User: A tyrosine on one of the target's helices sits where all three CDR loops of a nanobody meet. The target is the epsilon subunit of DNA polymerase III from unclassified Parcubacteria, or possibly one domain of it.

Target: MDFESLKKFNRETIEKMDPIGGLYFIFNDRQEIIFIGKSKNNKKELLKHLNNASNKSGCILKNNPTYFWTGFWLGSESLEDLIEIYNPICNK

Starting nanobody: DVQLVESGGGLVQPGGSLRLSCAASGRPLFHFPTGWFRQAPGKAREFVVAIDWITGPKDAVSLEGRFTISRDNAKNTVYLQINSLRPEDTAVYYCASRKKYSAAGLDDPDELDYWGQGTLVTVSS

This is the structural model for those sequences.
């Protein structure tokens, strides 16, 4: 599996994304995972979080969101499996 | 409980190669960063190489690419391939991992939570 560098969680970076689907992971400034989501359009969902427009956005915004990663998960784990493994503070 | 057990150390001649193993129990290694460190007598532990599924492998620049990390998820094991061995590579080699996922600071031994007991690599001079 090839990995990319984490992208900065800010409007400038997110507005330049292509509207692709898959998983997204949001990280704080220590690169700890604070939220895992899945969407058909990750750009739209990340913009909703920046605008505090989703039910999890409040938690995300108050937990120092600094980086994100998007991609297709190549392992067998479901979203629920990944939440259980990583236990992100904002998926509770 | 997470336990890490290194194996594969031994006596080798300069220019030789060796593969070390780090077998883990208690959780799948794939989902958390794993690194290799080494400690020569009288020296501090130094970073060798680490792997993380998001950011990929990271190695110490001074080791000139002679150290390659890989993993086998079915065996829950991480490997360190050491090539072109030199006498200064003589050390106890440790694998280490982190309790909580973070890709930051993997080259700092103080940022790692789980440590194996180590395996000795001796390169004859």

What does the site look like?

Expert: The structures and binding effects here are all predicted, not measured. That tyrosine, target Y86, touches binder H31 in CDR1, W53 in CDR2 and Y101 in CDR3. Around it, the target offers F25, F27, I33, W69, W73 and I85 for packing, and R30, Q31 and E77 for polar contacts. Numbering is sequential along each chain, not by an antibody scheme.

User: Binder P57 in CDR2 has no steady target contact. Is the P57T variant worse at binding than the starting design?

Expert: No, it is predicted to be better, and becomes the current lead. T57 makes no steady contact either, though binder A103 now touches target Q31. Replacing proline may let the loop relax.

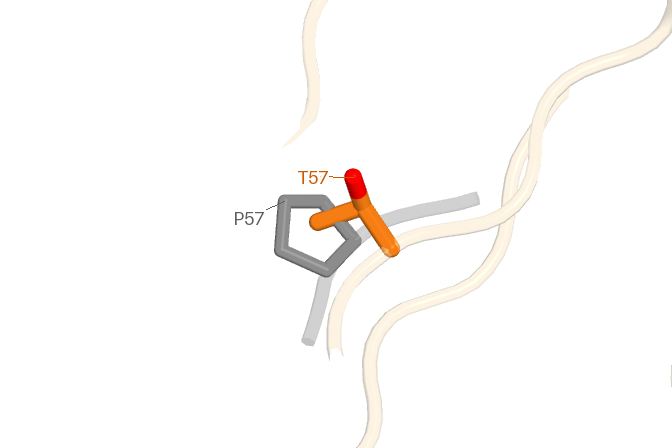
P57T, with no target residue nearby; close-ups show old side chains gray, new ones orange and target residues blue. Throughout, dashed lines are the polar contacts of just the one model drawn; only those that persist from model to model count as bonds in the text.

User: In CDR3, S102 hydrogen-bonds to the backbone of target R30, and A104 rests against target Q31. Does S102V/A104P make a better or a worse binder?

Expert: A far worse one, by prediction, with no reliable binding mode. Valine lacks the hydroxyl and proline constrains the backbone; either could be responsible.

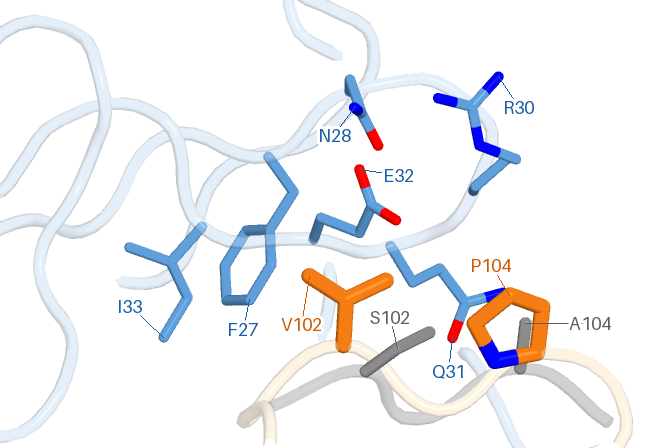
S102V/A104P beside target R30, Q31 and E32.

User: In CDR1, F30 touches target W73 and F32 touches target I85. Is F30V/F32L a gain or a loss?

Expert: Seemingly a large loss, as the model cannot place the binder confidently. Both replacements remain hydrophobic, so ring size or shape probably matters at one position or both.

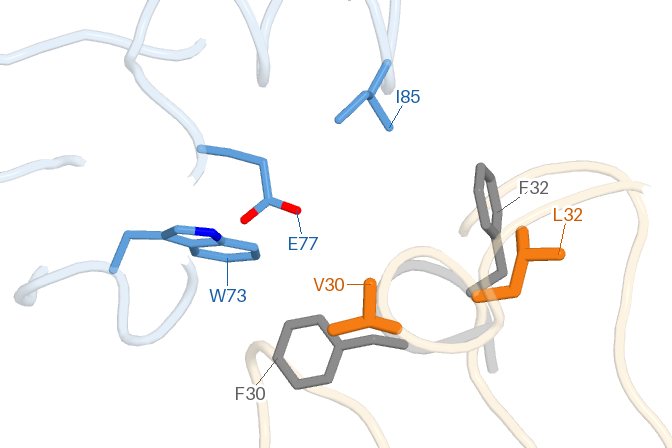
F30V/F32L near target W73, E77 and I85.

User: T57 has no steady partner, while Y101 lies against target F27, I33 and Y86. Is T57I/Y101S worse than the current lead?

Expert: Yes, it is predicted to be far worse, with no dependable pose. Serine probably leaves that hydrophobic patch uncovered, though T57I may contribute.

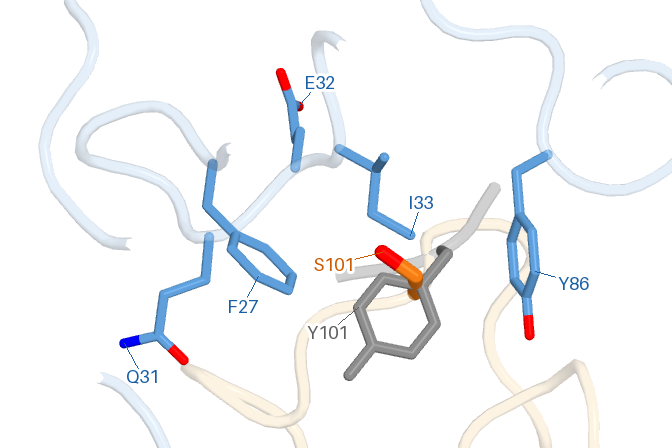
Y101S facing target F27, I33 and Y86.

User: I54 in CDR2 contacts target F27 and W69. Does I54S turn this into a better or a worse binder?

Expert: A far worse binder in the model, which settles on no clear complex. This lone mutation suggests that those target rings need a sizeable nonpolar partner.

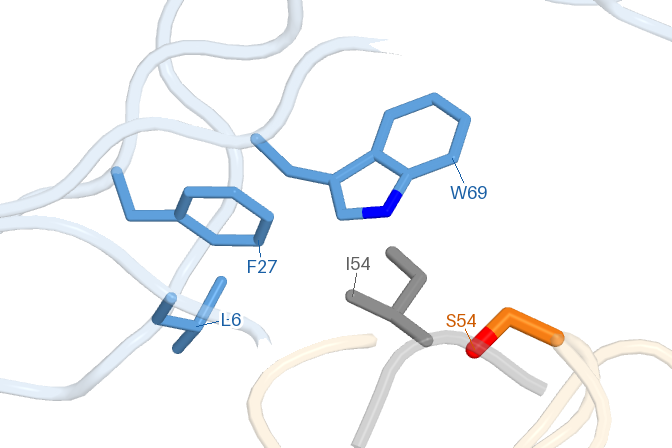
I54S near target L6, F27 and W69.

User: At the same isoleucine, is I54L a gain or a loss?

Expert: Seemingly neither; predicted binding is comparable, and the current lead stays. Leucine keeps both contacts and adds target L6, while binder E111 forms a salt bridge with target R30. Similar nonpolar bulk appears sufficient here.

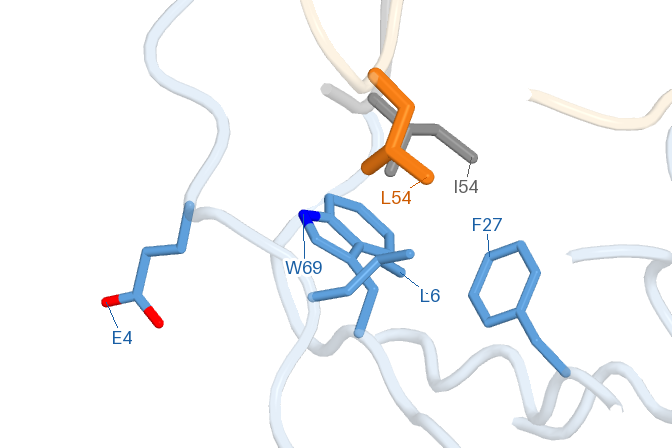
I54L among target L6, F27 and W69.

User: F30S/Y101W changes the partner of target W73 and the tyrosine on target F27, I33 and Y86. Is it worse?

Expert: Yes, far worse by prediction, and its placement is uncertain. Serine may be too small, tryptophan too bulky, or both.

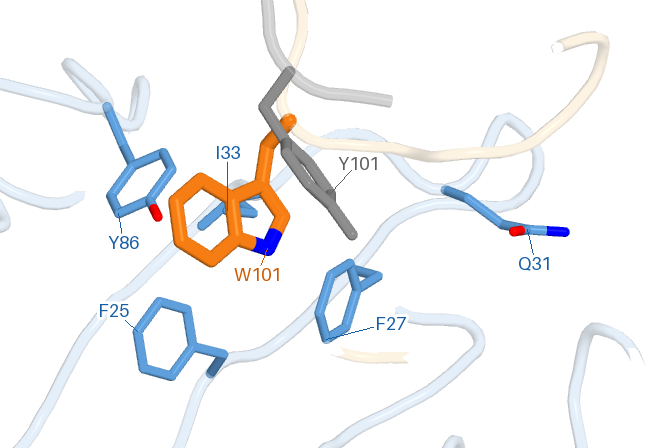
Y101W beside target F27, I33 and Y86.

User: W53 contacts target F25, W69 and W73 and hydrogen-bonds to target Y86. Does W53F make a better or a worse binder?

Expert: A worse one, as modelled. F53 touches target W73 and Y86 but loses F25, W69 and the hydrogen bond. Tryptophan's broader ring and NH donor probably both help.

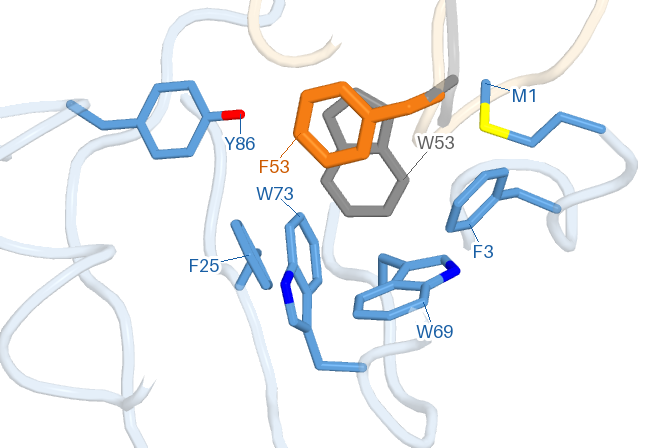
W53F among target F25, W69, W73 and Y86.

User: F32 rests on target I85. Is F32W a gain or a loss?

Expert: A predicted loss. W32 only grazes I85, and binder H31 loses a hydrogen bond to target Y86. The larger ring seems to fit poorly.

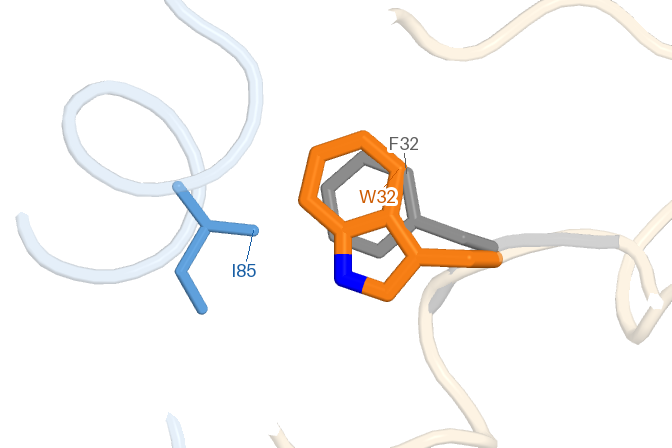
F32W next to target I85.

User: Neither E111 nor L112 in CDR3 steadily touches the target. Is E111K/L112Y worse than the current lead?

Expert: No, it is predicted to be better and becomes the current lead. Neither new residue makes a steady contact, so the interface does not explain the gain.

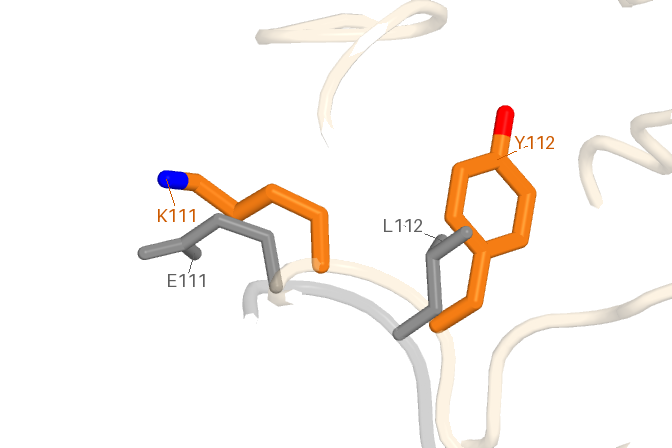
E111K/L112Y, with no target residue close enough to draw.

User: H31 touches target W73, E77, I85 and Y86, hydrogen-bonding to E77 and Y86. T55 touches target F3 and L6. Does H31Y/T55Y yield a better or a worse binder?

Expert: A worse one, by prediction. Y31 keeps most contacts but loses the side-chain bond to Y86. Y55 trades target L6 for D2 and a hydrogen bond to Q31. Either larger ring might strain the fit.

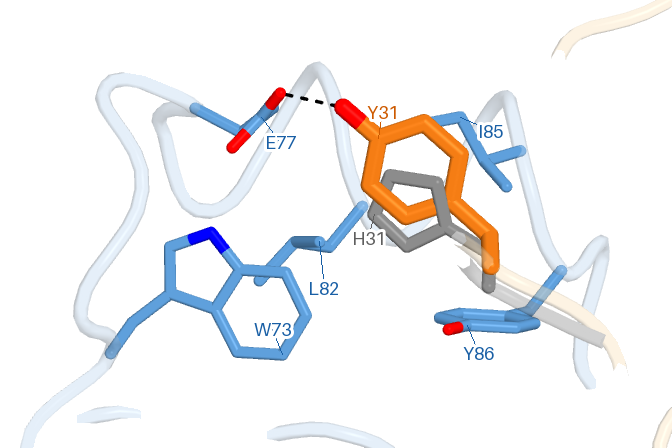
H31Y beside target W73, E77, I85 and Y86.

User: Changing only that histidine, is H31V a gain or a loss?

Expert: Seemingly a loss in the model. Valine still touches target W73, I85 and Y86 and keeps the backbone bond to Y86, but loses E77 and both side-chain hydrogen bonds. It may be too small to compensate through packing.

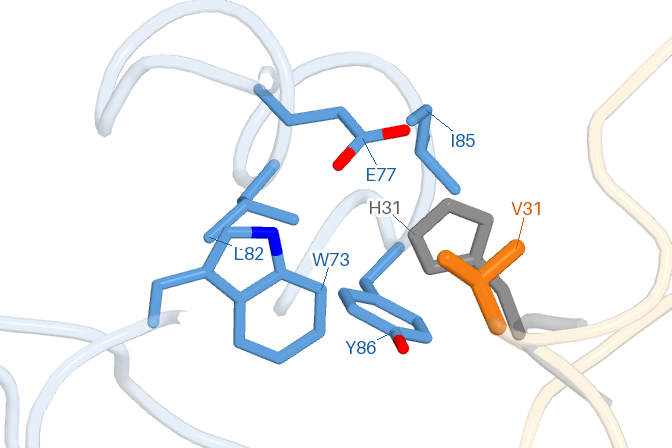
H31V near target W73, E77, I85 and Y86.

User: P28K/H31F replaces the same histidine and a CDR1 proline with no steady contact. Is it worse than the current lead?

Expert: No, predicted binding improves, making this the current lead. K28 forms a salt bridge with target E77. F31 gives up the side-chain hydrogen bonds but keeps the packing and adds target L82. Plausibly the lysine satisfies the acid while the ring fills a hydrophobic spot, but their contributions cannot be separated.

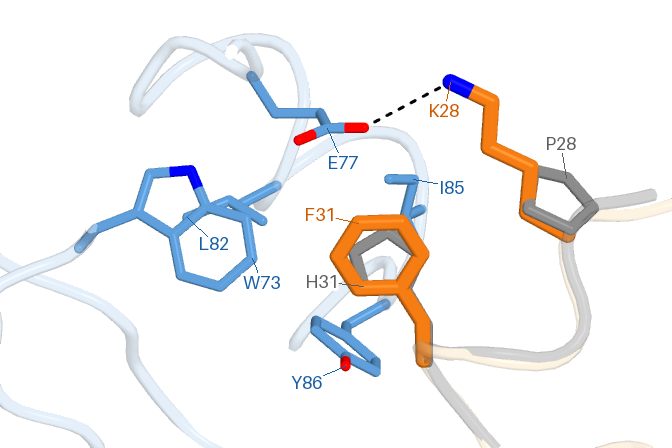
P28K/H31F with target W73, E77, L82, I85 and Y86.

User: T55 now touches target F3 and L6 and bonds backbone to backbone with target E4. Does T55H make a better or a worse binder?

Expert: A much worse one, as computed. H55 keeps only L6, binder I54 loses target F25 and W69, and the K28 salt bridge disappears. A ring here probably displaces the loop.

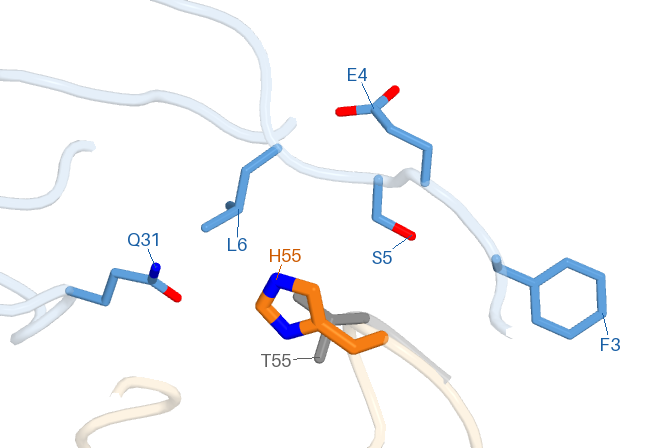
T55H near target F3, E4 and L6.

User: F30 sits against target W73, while D59 in CDR2 has no steady partner. Is F30W/D59G a gain or a loss?

Expert: A predicted loss. W30 leaves W73 and merely brushes target E77, and G59 makes no steady contact. The lost ring packing is a likely cause, though glycine could also loosen CDR2.

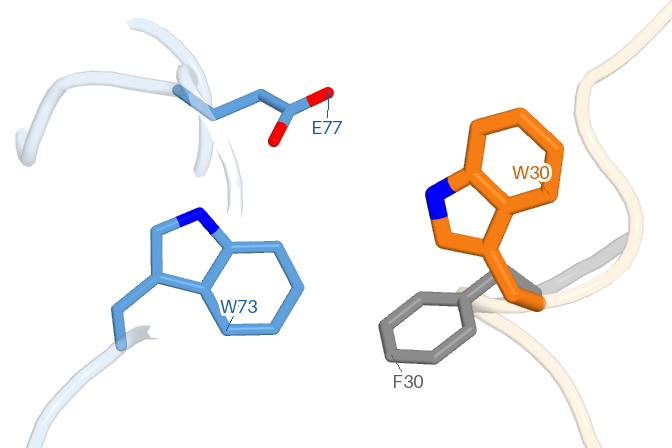
F30W beside target W73 and E77.

User: T57 now bonds backbone to backbone with target F3, and S102 still bonds to the backbone of target R30. Is T57D/S102N worse?

Expert: Yes, it is predicted to be far worse, with no trustworthy pose. The added charge or the longer asparagine could disturb those bonds.

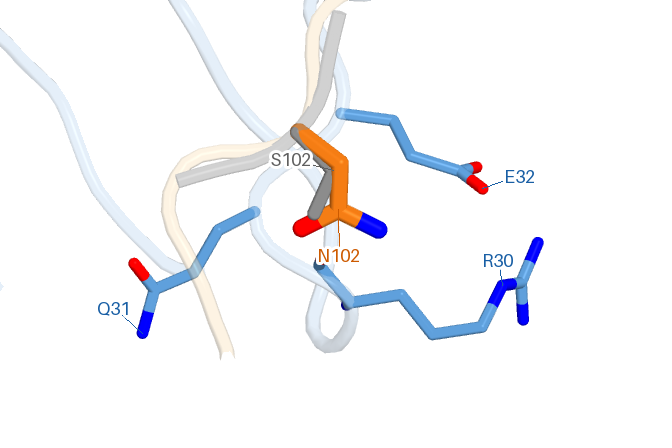
S102N near target R30, Q31 and E32.

User: I54 now touches target F25 as well as F27 and W69. Does I54L turn the current lead into a better or a worse binder?

Expert: A worse binder, by prediction. Leucine gains target L6 and a backbone bond to S5 but loses F25. The earlier lead lacked that contact, which may be why it tolerated the same mutation.

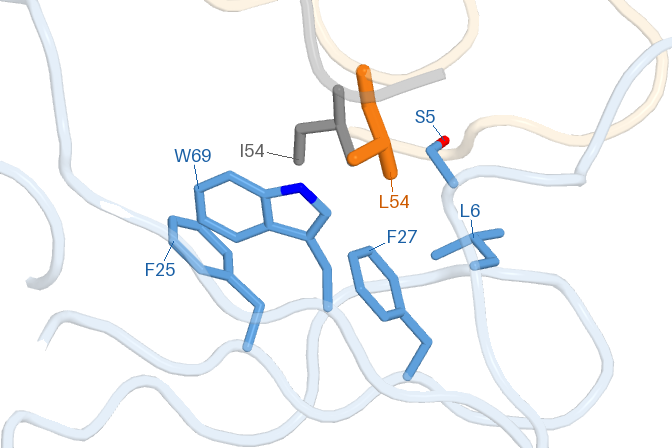
I54L among target S5, L6, F25, F27 and W69.

User: K58 in CDR2 lies against target F3, and Y101 still covers target F27, I33 and Y86. Is K58I/Y101F a gain or a loss?

Expert: Seemingly a large loss in the model. F101 keeps all those partners, while I58 touches target M1 instead of F3. The K28 salt bridge and contacts with target L82 and F25 vanish. The binder may have shifted, through either mutation.

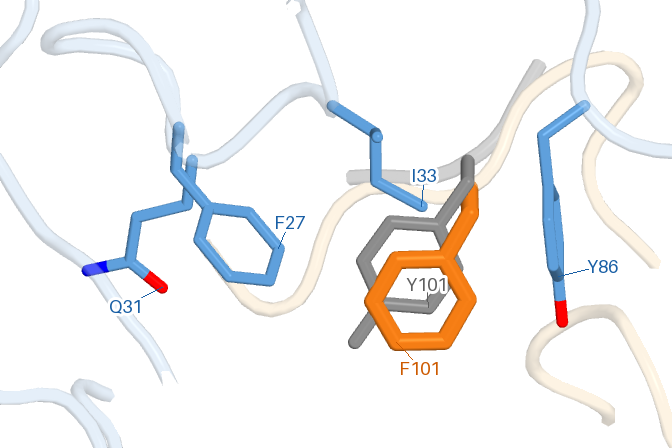
Y101F facing target F27, I33 and Y86.

User: Starting from the same lysine and tyrosine, is K58W/Y101I worse than the current lead?

Expert: Yes, far worse by prediction, with no convincing complex. Isoleucine may cover the patch poorly, or tryptophan may crowd target F3.

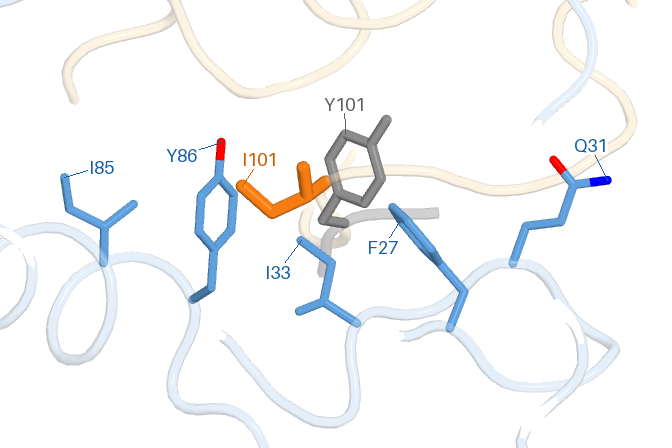
Y101I near target F27, I33 and Y86.

User: Which design comes out best?

Expert: The one carrying P28K/H31F/P57T/E111K/L112Y. It has a confidently modelled interface and is predicted to bind far better than the start.

Final nanobody: DVQLVESGGGLVQPGGSLRLSCAASGRKLFFFPTGWFRQAPGKAREFVVAIDWITGTKDAVSLEGRFTISRDNAKNTVYLQINSLRPEDTAVYYCASRKKYSAAGLDDPDKYDYWGQGTLVTVSS

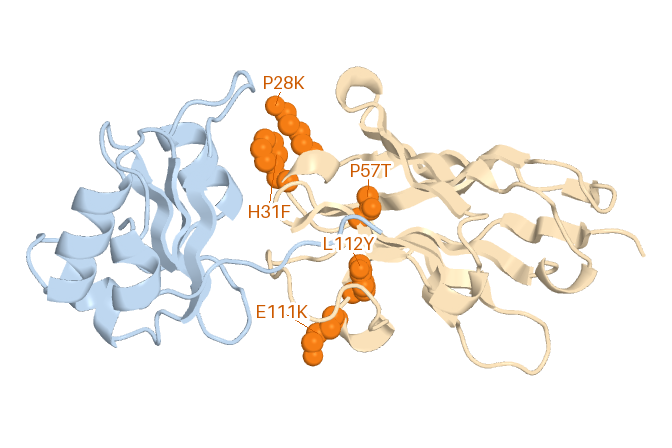
The final complex, with the target pale blue, the binder pale orange and mutated side chains as orange spheres.

User: What does this target want from a binder?

Expert: The predictions favor closely fitted hydrophobic side chains with polar contacts around them. In CDR1, that means phenylalanines at 30, 31 and 32 across target W73, L82, I85 and Y86, with K28 pairing with target E77.

In CDR2, they favor W53 for its reach and its hydrogen bond to target Y86, and I54 against target F25, F27 and W69. T55, T57 and K58 hold the target's N-terminal loop.

In CDR3, they favor keeping Y101 on target F27, I33 and Y86, and small residues at 102 to 104 beside target R30 and Q31, although these were only ever mutated in pairs, and A103 not at all. K111 and Y112 help as a pair, for unclear reasons.

The predictions argue against shrinking binder positions 31, 53 or 54, placing tryptophan at 32, or putting a ring at 55. Even conservative swaps call for caution, since their modelled effect can change as the rest of the binder changes.